Researcher: The surface this nanobody covers is mostly beta strand, with adjoining loops and a little helix, on an HU domain-containing protein from Bacteroidales.

The target: MISYFIELNEYKPQNRKCAEMAEFANQFGNTLCPDKISFDAFKTELEAKVKELNEKYPKTMPLKISSGIGFIHIDQDTKTHNNGCDKPVAYFFIYRVKRIYRFSERPQIEKKGGAE

The starting binder: QVQLVESGGGLVQPGGSLRLSCAASGFILSSSYFRMVGWFRQAPGQGLEAVAAINTRTGRTYYADSVKGRFTISRDNSKNTLYLQMNSLRAEDTAVYYCAALLSTSSDGRDADLYWGQGTLVTVSS

The two are predicted to dock like this:
């Protein structure tokens, strides 16, 4: 069983929509998802928040979310809406955690693949 | 063998300060093979919470909202040691604090191993 560690690179927000997105994204930085189900739930939460903020601030440059193996990127969609380059808001890097090494008194967070 | 050993926990009054240390052995904390080094905590009956971390590639720091402005993560490469300076401590900061490191294990940078220390108890009580 493989866990997923989520690393977040933050970017300085340029408007309130981006600031709210960045604040939401920040809670997931340095998070260990114990399995694929919990990782997929994290992705779903990000997608839902992007949709929510685009609806809340419809006159501000829309956010977009894109993903691939090992990354999830949230950008301002400047390329589509202003013929420019997309501007980053929150970039996640995803690591597959193959082993967790702990002392015998380790808390319950890594009870997925055994202690060794 | 990679090892992380925390120290510096104890009993402190609200409003006080405490400095945690994490001594690393078997690797160099400044190595580019690490993606993250940081501090996590677990309060009684609570889940594990990331407190502070350093992205080793960029040098950027992360802080949980609950500790921003009060806690400072740092490292001393000459001593191969990670620190957490905790100021303005509150009762809700009571927890076991763990040092952790995420080490890349593949050439594409997508696989990793996670190393944890044994933990050090911080109790904030009036």

Modeller: Every structure and binding outcome here is computed, with nothing measured. Numbering is sequential along each chain, not by an antibody scheme. Each step makes a replacement in the binder's parent sequence, the best design so far.

Researcher: Does R110F make a worse binder than the parent sequence?

Modeller: No, predicted binding is about the same, so arginine stays. Both residues at this CDR3 position touch target I69 and form a backbone hydrogen bond with target R96. Phenylalanine also reaches target G70, without evident benefit.

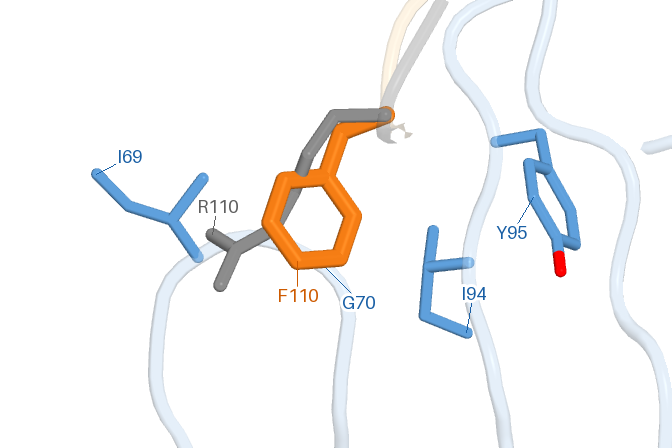
R110F beside target I69, G70 and Y95, with the old side chain gray, the new one orange and target residues blue. Dashes in these pictures mark polar contacts in a single prediction; the description keeps to bonds found in a majority of the models.

Researcher: Is the Y115E variant stronger or weaker?

Modeller: Weaker, by prediction. The CDR3 tyrosine rests against target Y101, and losing that aromatic contact may be the cost. The glutamate variant cannot be placed reliably, so its contacts are unknown.

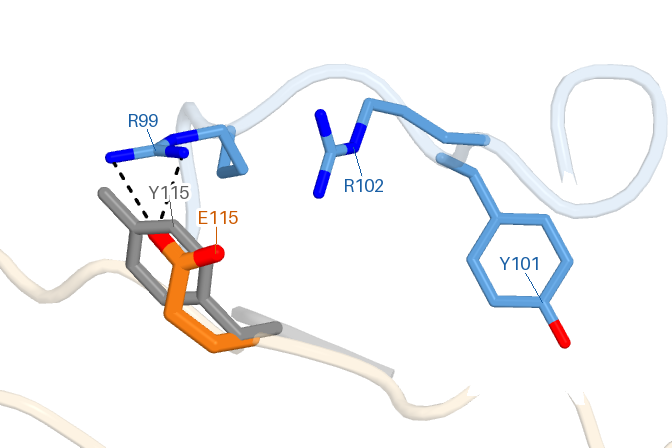
Y115E with target R99, Y101 and R102.

Researcher: Your verdict on N55V?

Modeller: Detrimental in the model. This CDR2 asparagine hydrogen-bonds to target E7, whereas valine only touches target E7 and N30. The binder shifts, gaining contacts through R60 and W116 but losing framework packing on target F5 and N30. A polar group seems useful here.

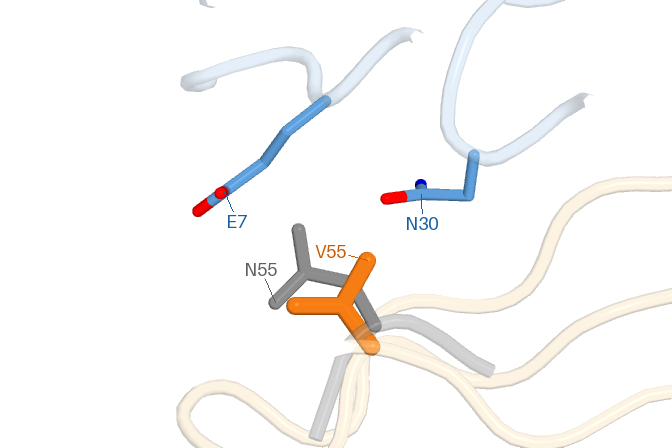
N55V near target E7 and N30, with the old binder laid onto the new pose.

Researcher: Explain what D113L does to binding.

Modeller: It greatly impairs predicted binding. The CDR3 aspartate hydrogen-bonds to the backbone of target R99 and lies against target Y101. Leucine's side chain cannot make that bond, a plausible cause, though the variant has no trustworthy pose.

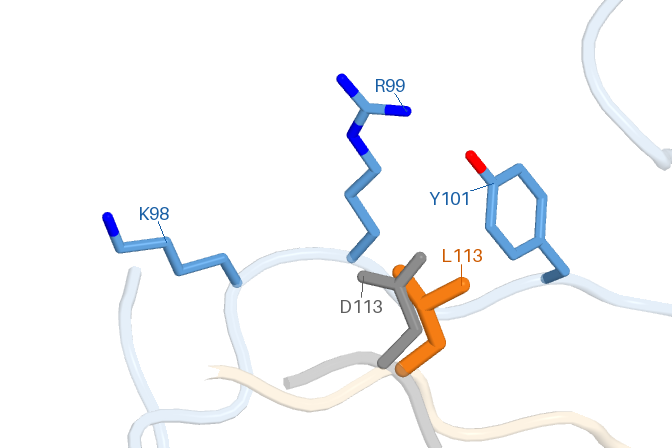
D113L with target K98, R99 and Y101.

Researcher: True or false: with A112Q, the binder falls behind the parent sequence.

Modeller: True, it is predicted to bind less well. This CDR3 alanine pairs backbone to backbone with target R96 and K98. A longer side chain may fit poorly there, but the variant's placement is too uncertain to tell.

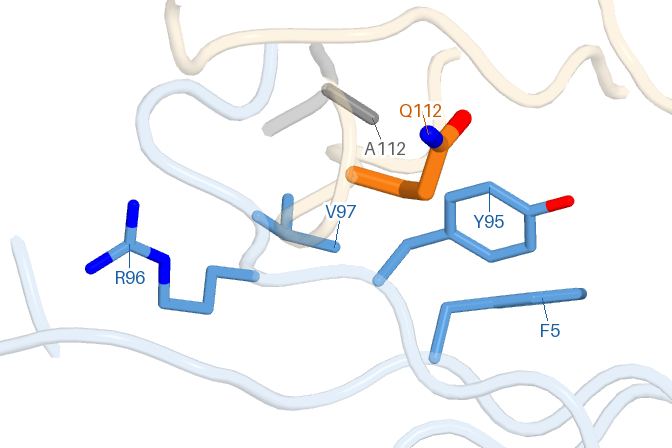
A112Q laid onto the earlier design's pose, near target F5, Y95, R96 and V97.

Researcher: Would you expect S104L to help the binder engage?

Modeller: Yes, it is expected to help. Serine at this CDR3 position has no stable target contact, while leucine settles against target Y95, probably burying some of the ring. Binder R35 also gains a salt bridge to target E7 and a hydrogen bond to target Y95. S104L is carried forward.

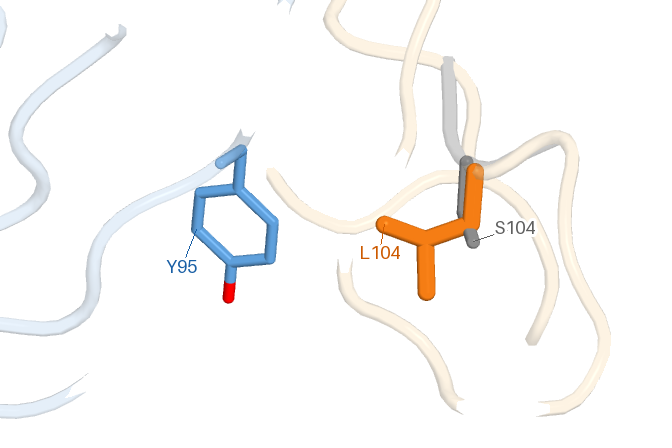
S104L beside target Y95.

Researcher: Is the binder worse after L114S?

Modeller: Yes, modelled binding is worse. This CDR3 position keeps its backbone bonds to target R99 and Y101, but the pose moves and binder F40 leaves target F5. Leucine's nonpolar bulk may help seat the binder.

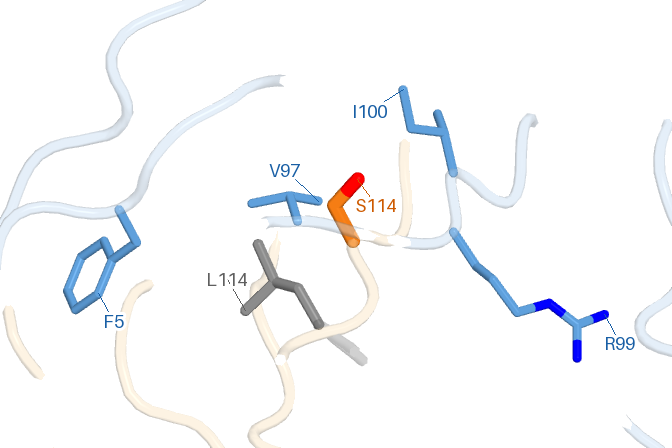
L114S with target F5, V97, R99 and I100.

Researcher: Is N55Y stronger or weaker than the parent sequence?

Modeller: Stronger, as computed. Tyrosine trades asparagine's hydrogen bond to target E7 for packing against it, and hydrogen-bonds to target N30. A ring with a polar tip apparently serves both neighbours. Binder R60 gains a hydrogen bond to target N9, while polar links to target N26 and E10 disappear. N55Y is kept.

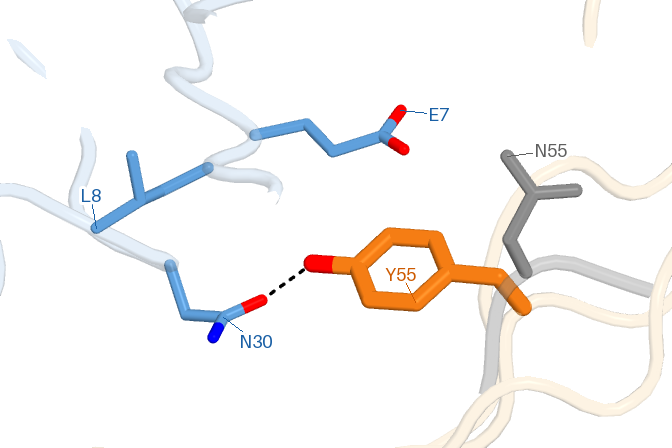
N55Y with target E7, L8 and N30.

Researcher: Verdict on A112L?

Modeller: Strongly detrimental in the prediction. The backbone bonds to target R96 and K98 survive, and leucine adds contact with target F5 and Y95. However, neighbouring contacts rearrange, and binder R35 and Y55 both lose touch with target E7. Together with A112Q, this suggests there is little room for a larger side chain.

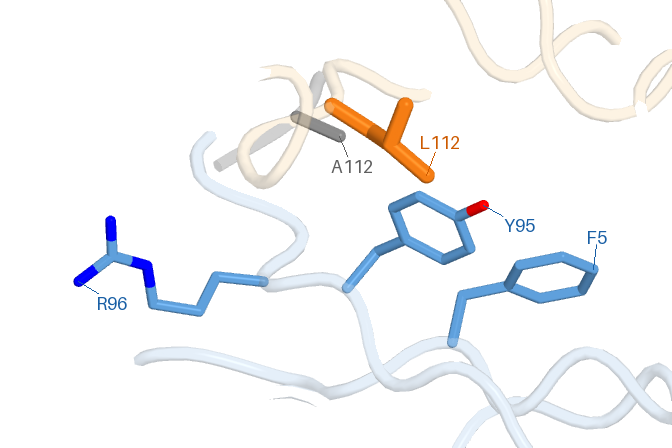
A112L with target F5, Y95 and R96.

Researcher: What does Y55W do to binding?

Modeller: It impairs modelled binding. Tryptophan lies against target F5 and E7 but lacks tyrosine's hydrogen bond to target N30. The extra ring surface apparently does not compensate.

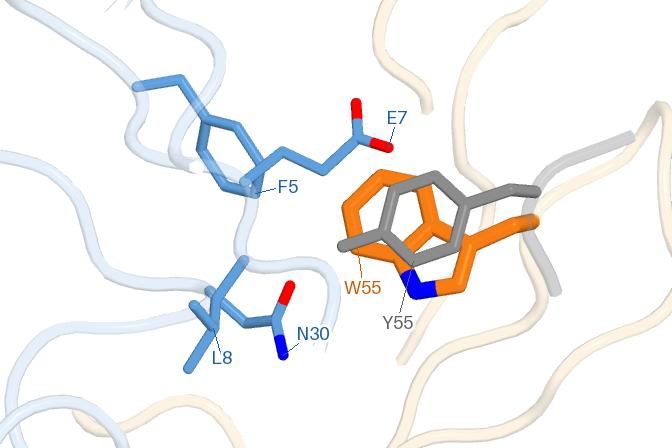
Y55W with target F5, E7, L8 and N30.

Researcher: True or false: L114Y binds less well than the parent sequence.

Modeller: True, according to the prediction. Backbone pairing holds, but the side chain exchanges contact with target L32 for target F5 and I100. A rigid ring may suit this nonpolar patch less well than branched leucine.

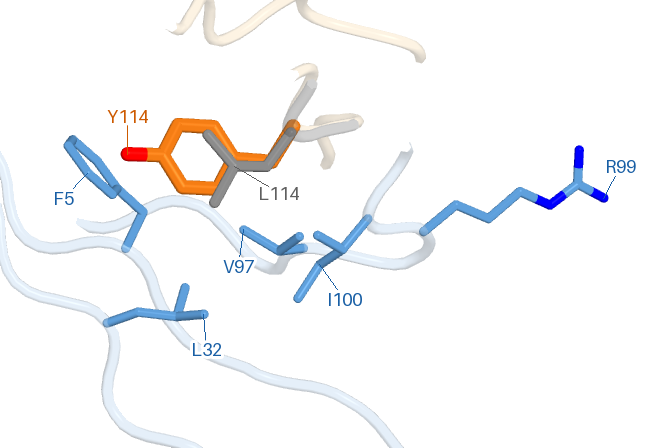
L114Y with target F5, L32 and I100.

Researcher: Should Y33I help engagement?

Modeller: No, predicted engagement seems unaffected. Neither residue at this CDR1 position makes lasting contact with the target, and tyrosine stays.

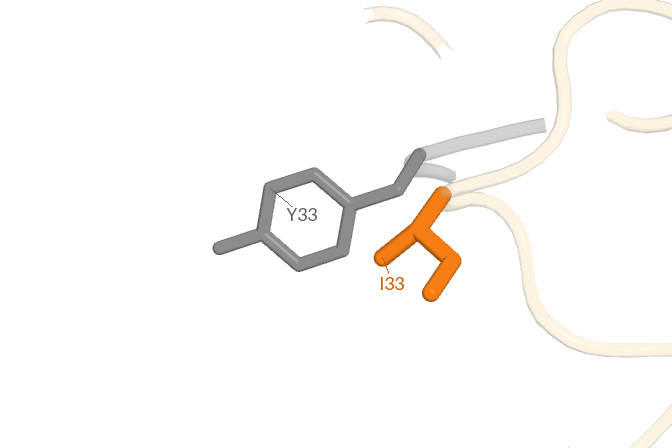
Y33I, with no target residue close enough to be drawn.

Researcher: Does R110Y leave the binder worse off?

Modeller: No, it is predicted to bind better. Tyrosine keeps the backbone bond to target R96 and rests on target G70 instead of I69, perhaps because glycine lets a ring approach closely. Binder Y55 gains packing on target F5 and N30, and binder T58 bonds to target E7. Meanwhile, binder R35 loses its polar links and L104 leaves target Y95. Why phenylalanine brings no similar gain is unclear, since its parent sequence also differs. R110Y is carried forward.

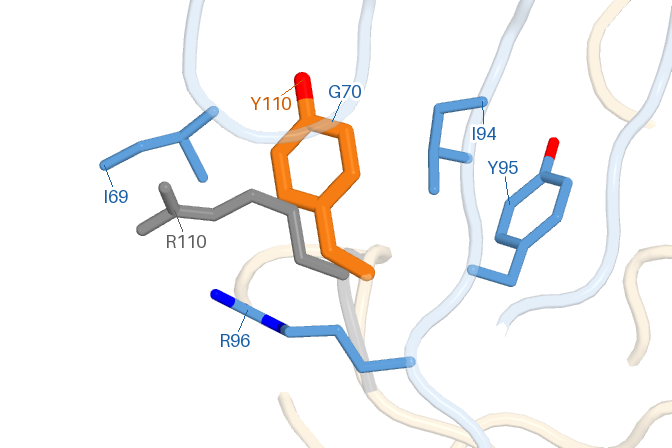
R110Y with target I69, G70 and R96.

Researcher: Stronger or weaker with Y110S?

Modeller: Weaker in the model. Serine retains the backbone bond to target R96 but loses target G70. Binder L104 returns to target Y95, which seems insufficient to make up for the missing ring.

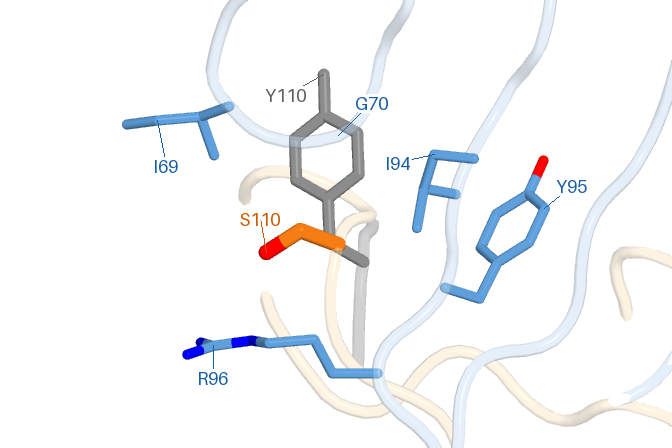
Y110S with target I69, G70 and R96.

Researcher: What is the verdict on D111T?

Modeller: Neutral, as predicted binding goes, so aspartate stays. Its salt bridges from CDR3 to target R96 and K98 give way to threonine packing on K98, while binder Y110 switches from target G70 to R96. The charge pairs may contribute little, or the new packing may offset their loss.

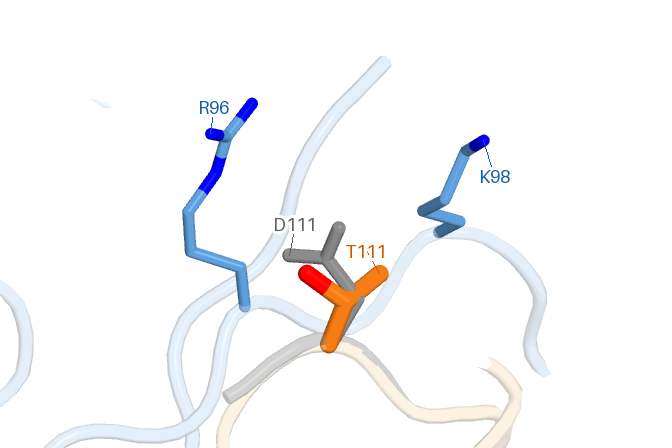
D111T with target R96 and K98.

Researcher: Explain the effect of L114W.

Modeller: It reduces predicted binding. Tryptophan preserves the backbone bonds and the contact with target I100, but like tyrosine it meets target F5 in place of L32. Binder Y55 also stops packing against target N30. The likely trouble is again shape and bulk.

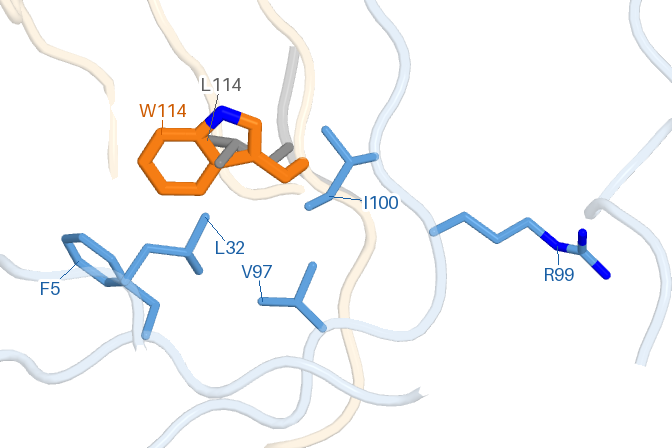
L114W with target F5, L32 and I100.

Researcher: Would you expect Y55L to help?

Modeller: No, it is expected to hinder engagement severely. Leucine touches only target E7, giving up target F5 and both the packing and hydrogen bond at target N30. Binder T58 loses its bond to target E7 too. Hydrophobicity alone seems inadequate here.

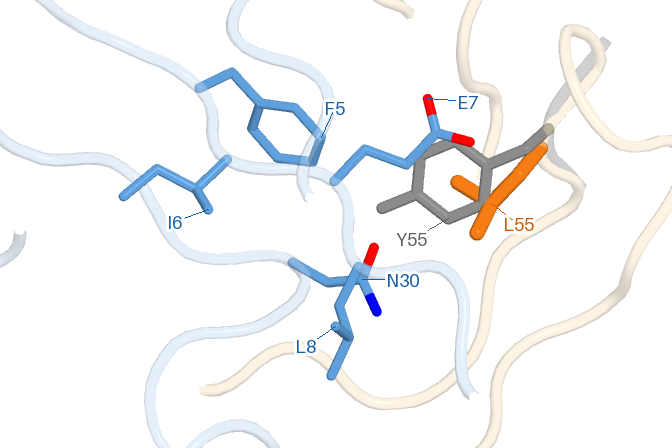
Y55L with target F5, E7 and N30.

Researcher: Which design ranks highest overall?

Modeller: The one with N55Y/S104L/R110Y. It is predicted to bind far better than the start, and its interface is modelled with confidence.

Its sequence: QVQLVESGGGLVQPGGSLRLSCAASGFILSSSYFRMVGWFRQAPGQGLEAVAAIYTRTGRTYYADSVKGRFTISRDNSKNTLYLQMNSLRAEDTAVYYCAALLLTSSDGYDADLYWGQGTLVTVSS

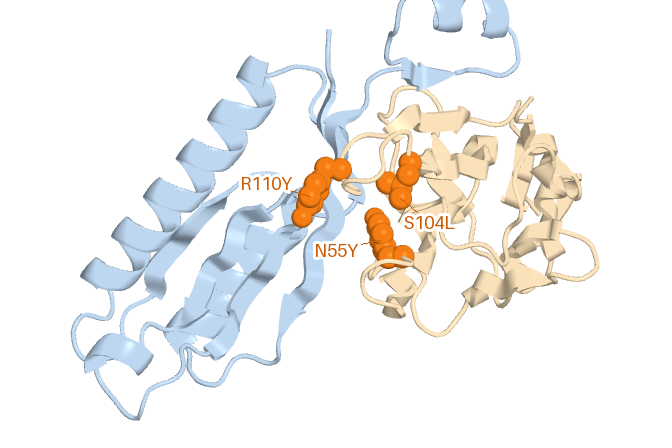
The whole final complex, with the target pale blue, the binder pale orange and the N55Y/S104L/R110Y side chains as orange spheres.

Researcher: What does this target want from a binder?

Modeller: The predictions favor a CDR3 that pairs its backbone with the target stretch from R96 to Y101, using binder positions 110, 112 and 114, continued by framework W116. Side chains still matter where those bonds survive. The preferred ones are tyrosine at 110 against target G70, small alanine at 112, and leucine at 114 against target L32 and I100. Alongside them, binder D113 bonds to the target backbone and binder Y115 covers target Y101.

Near target F5, E7 and N30, they favor tyrosine at binder 55, offering both a ring and a hydrogen bond. Leucine is preferred to serine at binder 104, although its contact with target Y95 does not persist in the final design. Binder positions 33 and 111 tolerate the replacements tried.

In the binder, the predictions argue against enlarging 112, putting serine or a large aromatic at 114, shrinking 110 to serine, and giving up the aspartate at 113 or the tyrosines at 55 and 115.